The target was a DUF1330 domain-containing protein from Alphaproteobacteria.

Target sequence: MHSAYLIVEIEVKDSQAYKAYTAATPAVVAKYGGEFIVRGGRVDTREGAAPAGRVVVIRFPSYEKARAFYDCEDYAALLALRLSITDSRAFIVEGAD

Starting antibody Fv, numbered sequentially along each chain: VH: QVQLVQSGAEVKKPGSSVKVSCKASGGSIKNYQISWVRQAPGQGLEWMGWILQLVDYSNYAQKFQGRVIITADESSNTAYMELNSLKSEDTAVYYCAKELFIRDKDGRILHPGGFDIWGQGTMVTVSS VL: DIVLTQTPLSLPVSLGDQASISCRSSQSVDDSSPYTSFHWYLQKPGQSPKLLIYKTSNRFSGVPDRFSGSGSGTDFTLKISRVEAEDLGVYFCSQGGRNMIHTFGAGTKLELK

The two are predicted to dock like this:
Amino acid sequence: MHSAYLIVEIEVKDSQAYKAYTAATPAVVAKYGGEFIVRGGRVDTREGAAPAGRVVVIRFPSYEKARAFYDCEDYAALLALRLSITDSRAFIVEGAD
Amino acid sequence: QVQLVQSGAEVKKPGSSVKVSCKASGGSIKNYQISWVRQAPGQGLEWMGWILQLVDYSNYAQKFQGRVIITADESSNTAYMELNSLKSEDTAVYYCAKELFIRDKDGRILHPGGFDIWGQGTMVTVSS
Amino acid sequence: DIVLTQTPLSLPVSLGDQASISCRSSQSVDDSSPYTSFHWYLQKPGQSPKLLIYKTSNRFSGVPDRFSGSGSGTDFTLKISRVEAEDLGVYFCSQGGRNMIHTFGAGTKLELK
């Protein structure tokens, strides 16, 4: 069983609404065994274009758990909010472990 | 199925406040984006604002900023809209409505789908 | 704020007619965006509005296929291929956008001649 990672690059367009979003997401992430391992930390770009905005990485215990989080009812309205107040891209990738 | 049931009609004097309730059944209101929309007699629909209880965050139309307070209570599964400093032009039917969020066939892309569930409406009459 | 202008405001028809309702947006509506949306609602007398078309052209569950939506940019259209009695009422266009702010058109009353 490999860990999996949800990776999000986030350009925030409404900082007050985004703060409310970030306060609420840990509880939903935790229901799926997720753990924030990068949450807006410093970025040092070496090649190509820098990530747009903040970088968030959430580790899940499996690829299936990461997908279940993203697809769950508890996250749907939160995801809709994030999409409406940010320019962002997200992808889920399976780990090598 | 999800249903939204609103409180009964109210008659108010100018300068007072009204608080309309919107009780959800068939689902948990904490996960819903609940909007309030009003309709003056013989007029069109006017969006007032939304709440998402899960983030404890509300957003209001500019016209109502400072006069409207939209809240929700998870324990009673109820959303509320309070409108202060009432005037005769606030006479309207007030609706609560739930935003639909739809994923594409692959389940990958989330997009808004409009208001799929509406309460029955609450008539608020402001007269002296 | 995005303003939606519906035309006509009143549309008299005979049963069986084709009907067409226009909605023009003051700003372009990018339907490919994950947060931008354009919808149509029908409100029958004495009832709450009901979702008819979502995301420009998708019929909501239970909506007959005589209803079709189309458009892009600033110009959007709802068509009814054969008006039936249950189609009478007021039609509203609506858009949602950034910060999930919504606006409605003023409405088009579909009524018998």

Every structure and binding outcome described here was predicted by computation, not measured.

The first variant, heavy p.Leu54Glu with light p.Tyr35Gly/p.Gly97Ser/p.Asn99Asp, ranked far worse than the starting design and could not be placed reliably. Heavy Leu54 had packed against target Leu78, light Tyr35 against target Leu83 and Ser84, and light Asn99 had hydrogen-bonded to target Asp14. Putting carboxylates beside a leucine and an aspartate, while deleting a ring, was plausibly costly.

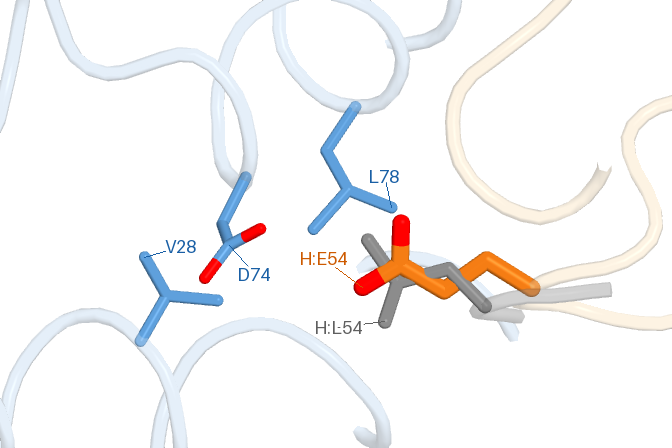
Heavy p.Leu54Glu with target Val28, Asp74 and Leu78, showing the old side chain in gray, the new in orange and target residues in blue. In every panel, a dashed line is a polar contact in that particular model; the text follows the consensus of the predictions, so the two can differ.

With heavy p.Leu52Thr/p.Val55Tyr/p.Phe101Arg and light p.Arg98Lys, predicted affinity decreased sharply. The binder shifted, and although heavy Tyr55 found a broad patch, heavy Thr52 lost target Ala77 and heavy Arg101 met only target Ala76. Light Lys98, despite its charge, kept neither the arginine's salt bridge to target Asp87 nor its hydrogen bond to the target Thr86 backbone.

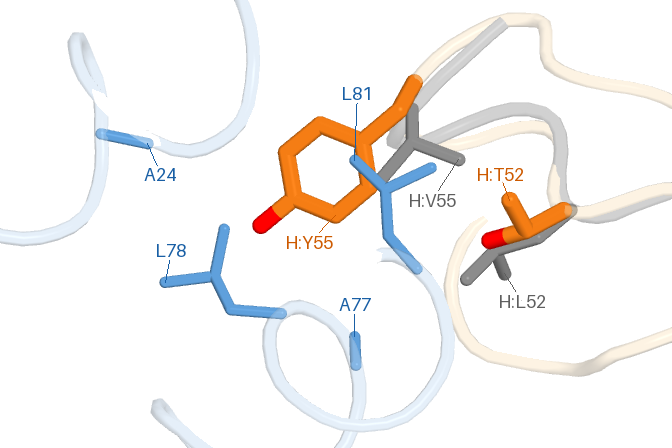
Heavy p.Leu52Thr/p.Val55Tyr with target Ala24, Ala77, Leu78 and Leu81, the old binder laid onto the new pose.

Heavy p.Asn31Ser/p.Leu54Ala/p.Tyr57Lys with light p.Tyr35Arg scored far below the start. Light Arg35 gained a salt bridge to target Asp87, but the shortened heavy residues gave up a hydrogen bond to target Asp74 and packing on target Leu78. Heavy Lys57 retained only Ala17 of the target patch that tyrosine had covered.

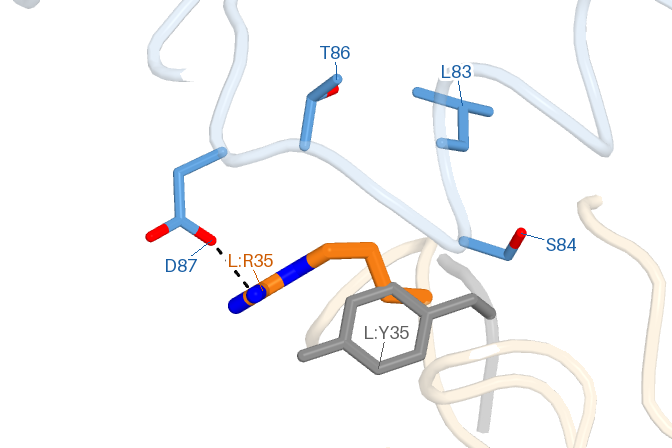
Light p.Tyr35Arg with target Leu83, Ser84, Thr86 and Asp87.

Combining heavy p.Trp50Tyr/p.Tyr57Leu with light p.Pro34Trp/p.Arg98Tyr was predicted to weaken binding greatly. The smaller ring at heavy 50 no longer reached target Leu81, and light Tyr98 traded the salt bridge for contact with target Lys13. Light Trp34 added packing on target Ala80, apparently too little to compensate.

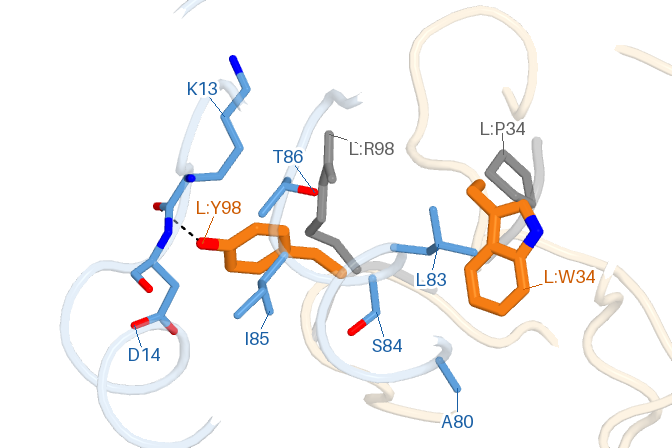
Light p.Pro34Trp/p.Arg98Tyr with target Lys13, Asp14, Ala80 and Leu83 to Thr86.

Heavy p.Leu52Phe/p.Phe101Val/p.Gly107His with light p.Met100Ala ranked far worse, with no dependable model of the complex. Heavy Leu52, heavy Phe101 and light Met100 had together covered target Ala77 and Ala80. Alanines offer little relief to grip, so resizing their partners may have spoiled a close fit.

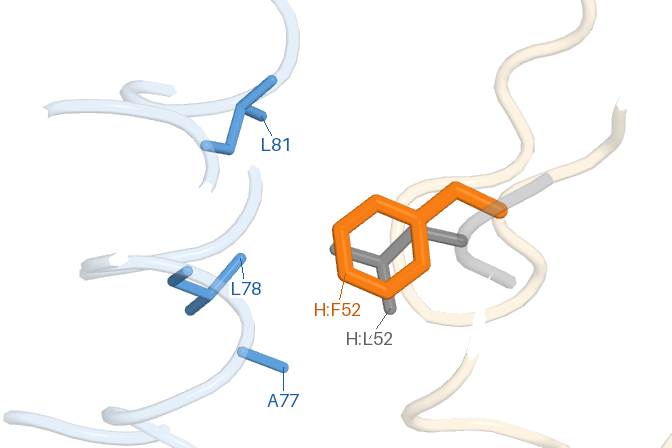
Heavy p.Leu52Phe with target Ala77, Leu78 and Leu81.

Predicted affinity also decreased steeply for heavy p.Asn31Lys/p.Leu52Ile/p.Phe101Met/p.His111Ile. The edits removed the asparagine that bonded to target Asp74 and the ring lying on target Ala77 and Ala80. The resulting pose was too uncertain to show what replaced those contacts.

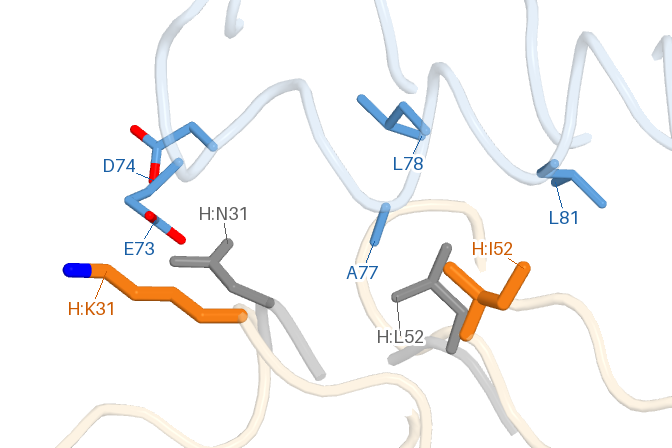
Heavy p.Asn31Lys/p.Leu52Ile with target Glu73, Asp74, Ala77, Leu78 and Leu81, the variant laid onto the earlier design's pose.

Heavy p.Tyr57Thr with light p.Met100Leu scored below the start. Light Leu100 kept methionine's contacts with target Ala80 and Ser84, whereas heavy Thr57 only grazed target Ala20, where tyrosine had spanned target Gln16, Ala17 and Ala20. That was the visible loss, though either edit could have been responsible.

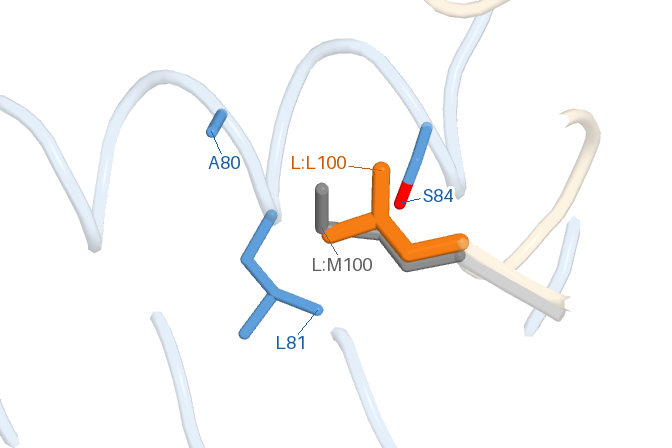
Light p.Met100Leu with target Ala80, Leu81 and Ser84.

The variant carrying heavy p.Leu54Tyr/p.Tyr57Pro/p.Leu110Phe and light p.Asn99Leu ranked far worse and yielded no trustworthy pose. Rings replaced the leucines that had fitted against target Leu78, Leu79 and Ala80, possibly crowding that helix. Leucine at light 99 also had no side-chain donor for target Asp14.

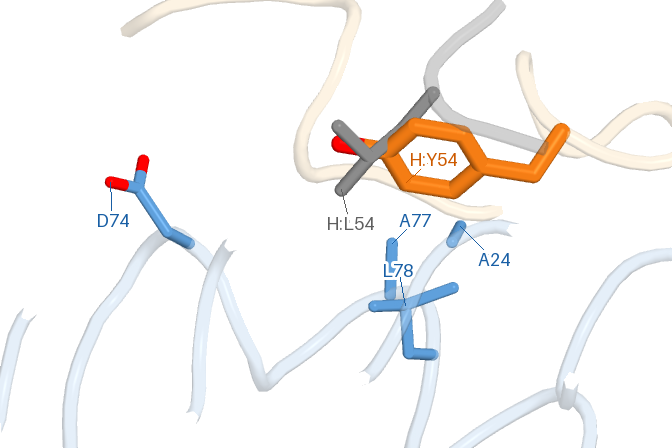
Heavy p.Leu54Tyr with target Ala24, Asp74, Ala77 and Leu78.

A large decrease in predicted affinity followed heavy p.Leu52Pro/p.Gly107Glu. Heavy Pro52 left target Ala77, though heavy Gln33 picked it up, and heavy Glu107 made no lasting contact where glycine had skimmed target Asp71. A distorted CDR-H2 or repulsion between the acids could have contributed.

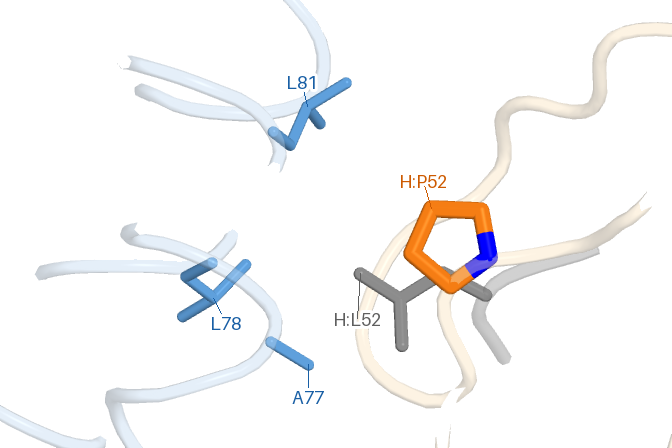
Heavy p.Leu52Pro with target Ala77, Leu78 and Leu81.

Heavy p.Leu52Ile/p.Phe101Leu scored far below the start. Heavy Ile52 moved from target Ala77 to Leu81, while heavy Leu101 merely brushed target Ala76, and the hydrogen bond from heavy Asn31 disappeared. Hydrophobicity alone seemed unable to replace a flat ring over the target's alanines.

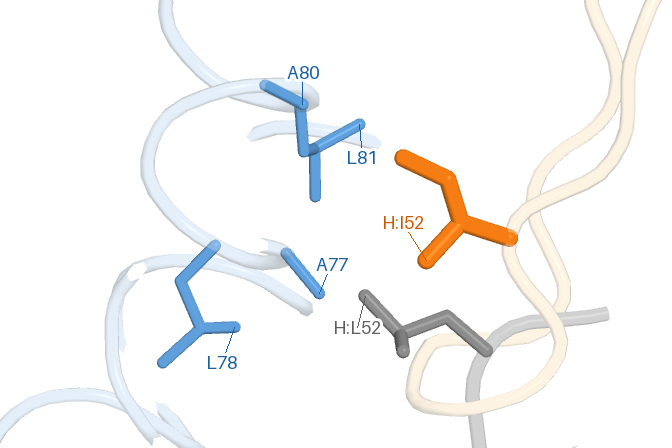
Heavy p.Leu52Ile with target Ala77, Leu78, Ala80 and Leu81.

With heavy p.Leu54Ile/p.Val55Ala, predicted affinity increased. Heavy Ile54 kept target Leu78 and added Asp74, while heavy Ala55 retained only target Ala20. Heavy Asn31 gained packing on target Glu73 and Asp74, and heavy Leu52 on target Leu78, suggesting that the trimmed loop seated more closely. Both edits were carried forward in what became the current lead.

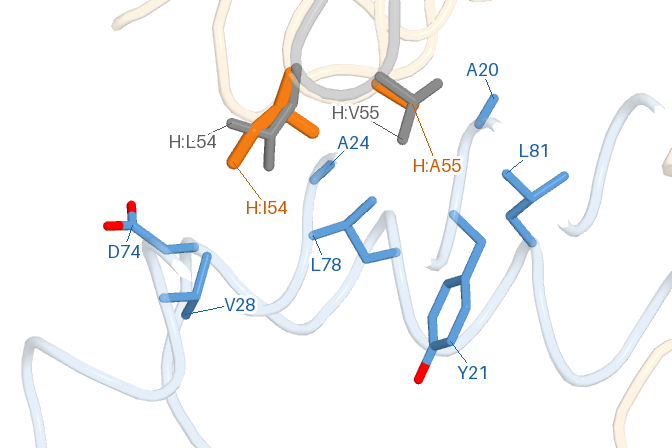
Heavy p.Leu54Ile/p.Val55Ala with target Ala20, Tyr21, Ala24, Val28, Asp74, Leu78 and Leu81.

Heavy p.Leu52Met with light p.Arg98Tyr ranked far worse than the current lead. Heavy Met52 lost target Leu78, and light Tyr98 again turned toward target Lys13, abandoning target Thr86 and Asp87. Light Pro34 also came off target Leu83, as though that edge of the interface had loosened.

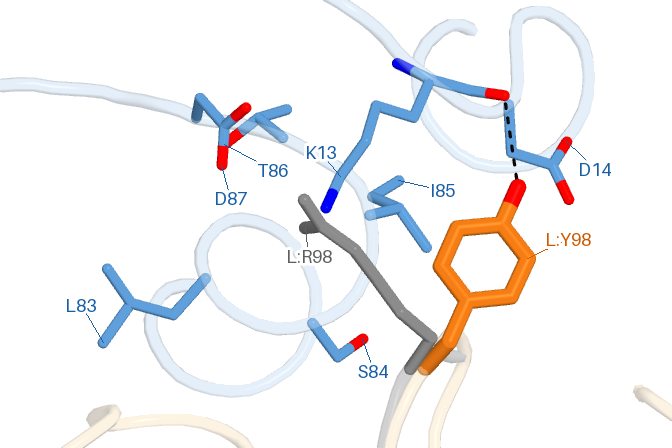
Light p.Arg98Tyr with target Lys13, Asp14 and Leu83 to Asp87.

Light p.Tyr35Glu/p.Arg98Leu was predicted to weaken binding severely. Light Glu35 left target Leu83 and Ser84, a poor surface for a carboxylate. Light Leu98 packed on target Ala80 and Leu83 but could not supply arginine's polar bonds, and heavy Trp50 lost target Leu81.

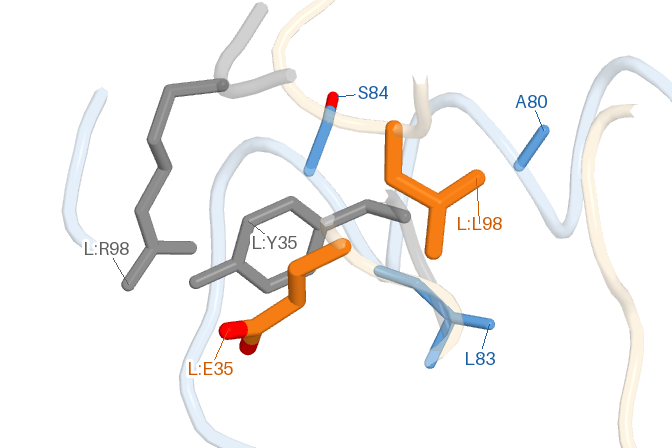
Light p.Tyr35Glu/p.Arg98Leu with target Ala80, Leu83 and Ser84, the old binder laid onto the new pose.

Heavy p.Leu52Met/p.Tyr57Gln/p.Leu110Gly with light p.Tyr35Phe scored below the current lead. Light Phe35 preserved tyrosine's packing, so that contact seemed to need only the ring. All the heavy edits shed contacts, with Gly110 giving up leucine's cover of target Ala76, Leu79 and Ala80.

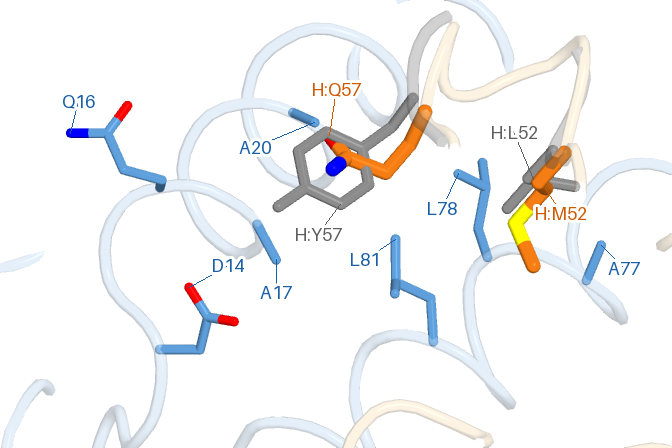
Heavy p.Leu52Met/p.Tyr57Gln with target Asp14, Gln16, Ala17, Ala20, Ala77, Leu78 and Leu81.

Heavy p.Asn31Leu/p.Tyr57Thr left predicted affinity essentially unchanged and was not kept. Heavy Leu31 packed on target Glu73 and Asp74 without asparagine's hydrogen bond, and heavy Thr57 held only target Ala20. Neither that bond nor the tyrosine appeared indispensable here, although the edits might have offset each other.

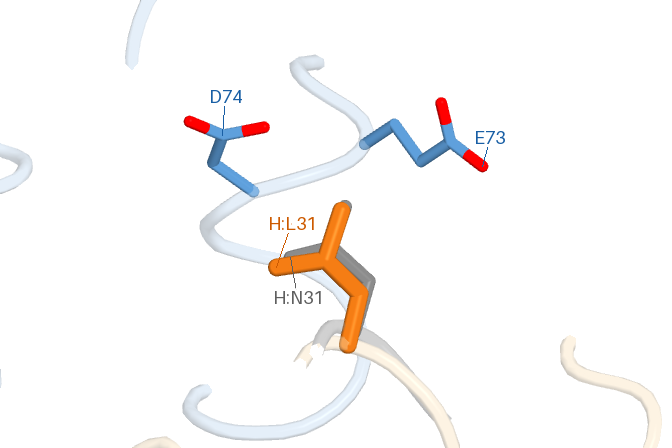
Heavy p.Asn31Leu with target Glu73 and Asp74.

Heavy p.Arg103Leu/p.Leu110Gly with light p.Gly97Pro/p.Arg98Met ranked far worse. Heavy Arg103 had formed a salt bridge with target Asp71 and a hydrogen bond to the target Tyr70 backbone. Neither arginine's replacement held the target, and the binder slid, consistent with losing anchors at both ends of the site.

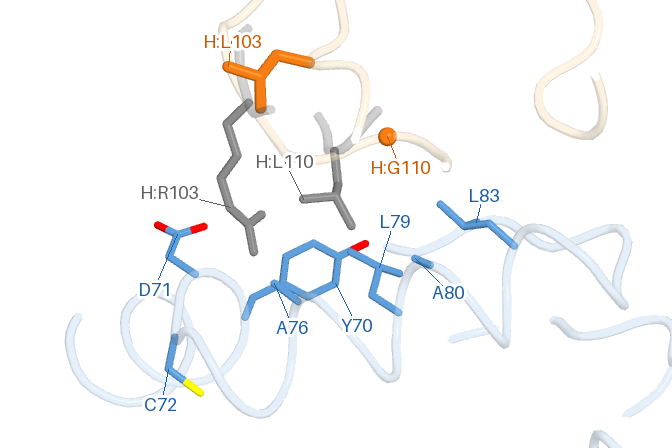
Heavy p.Arg103Leu/p.Leu110Gly with target Tyr70 to Cys72, Ala76, Leu79, Ala80 and Leu83.

Heavy p.Leu52Ile/p.Ile109Ala with light p.Asp30Pro/p.His102Thr scored above the current lead and replaced it. Heavy Ile52 made less contact than leucine had, the other edited positions had no persistent target contact before or after, and heavy Phe101 gained target Ala76. These contacts did not readily explain the improvement, and loop shape may have mattered. Unlike the earlier variants with heavy Ile52, this one retained heavy Phe101.

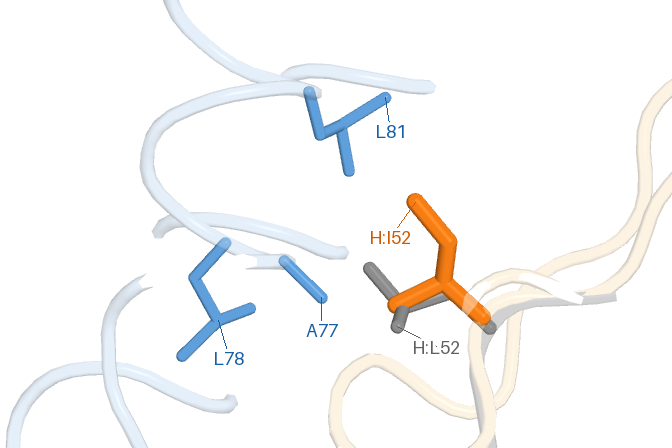
Heavy p.Leu52Ile with target Ala77, Leu78 and Leu81.

Predicted affinity decreased markedly from that lead with heavy p.Ile52Thr/p.Ala55Thr/p.Tyr57Trp and light p.Pro34Thr. Heavy Trp57 matched tyrosine's contacts and heavy Thr55 packed on target Ala20 and Leu81. However, light Thr34 lost target Leu83, heavy Ile54 lost target Asp74, and light Arg98 lost its backbone hydrogen bond, suggesting poorer seating overall.

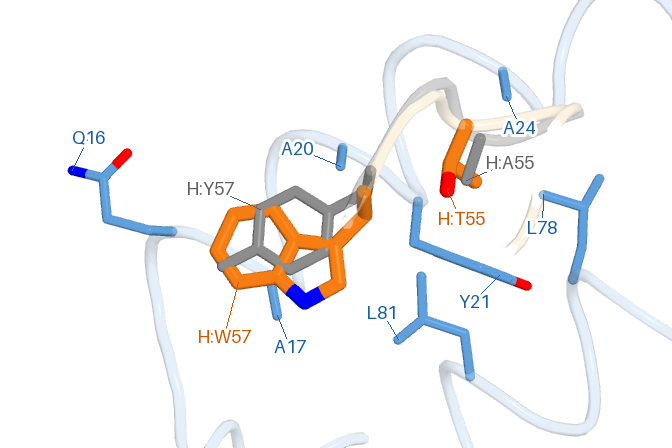
Heavy p.Ala55Thr/p.Tyr57Trp with target Gln16, Ala17, Ala20, Tyr21, Ala24, Leu78 and Leu81.

The best design therefore carried heavy p.Leu52Ile/p.Leu54Ile/p.Val55Ala/p.Ile109Ala and light p.Asp30Pro/p.His102Thr. It ranked far better than the start, with a confidently modelled interface.

Final sequence: VH: QVQLVQSGAEVKKPGSSVKVSCKASGGSIKNYQISWVRQAPGQGLEWMGWIIQIADYSNYAQKFQGRVIITADESSNTAYMELNSLKSEDTAVYYCAKELFIRDKDGRALHPGGFDIWGQGTMVTVSS VL: DIVLTQTPLSLPVSLGDQASISCRSSQSVPDSSPYTSFHWYLQKPGQSPKLLIYKTSNRFSGVPDRFSGSGSGTDFTLKISRVEAEDLGVYFCSQGGRNMITTFGAGTKLELK

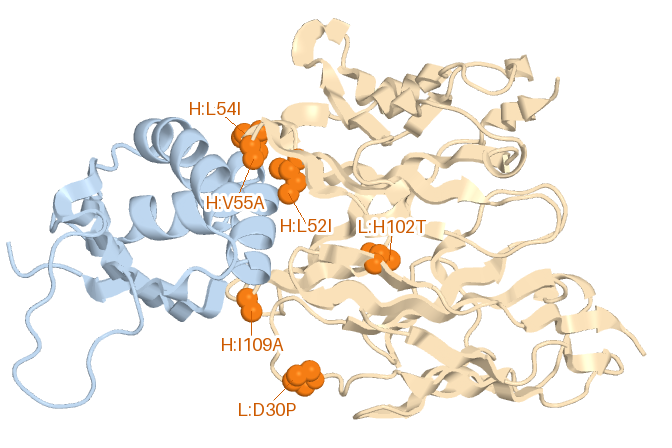
The final complex, with the target in pale blue, the binder in pale orange and side chains differing from the start as orange spheres.

Because edits always came in groups, the preferences at individual positions remained inferences. The predictions favored nonpolar cover of the target's Ala76 to Ser84 stretch, using rings at heavy 50, heavy 101 and light 35, leucine at heavy 110, methionine at light 100 and proline at light 34. Around this core they favored polar anchors: heavy Arg103 for target Asp71, light Arg98 for target Asp87 and light Asn99 for target Asp14.

In CDR-H2, the best-scoring arrangement was isoleucine at heavy 52 and 54 beside a small residue at heavy 55. Heavy Tyr57 covered the target's Gln16 to Ala20 patch but was replaceable in one context. The predictions argued against exchanging light Arg98 or heavy Phe101, even conservatively, against putting charge on the nonpolar face, and against adding bulk at heavy 52, 54 or 55.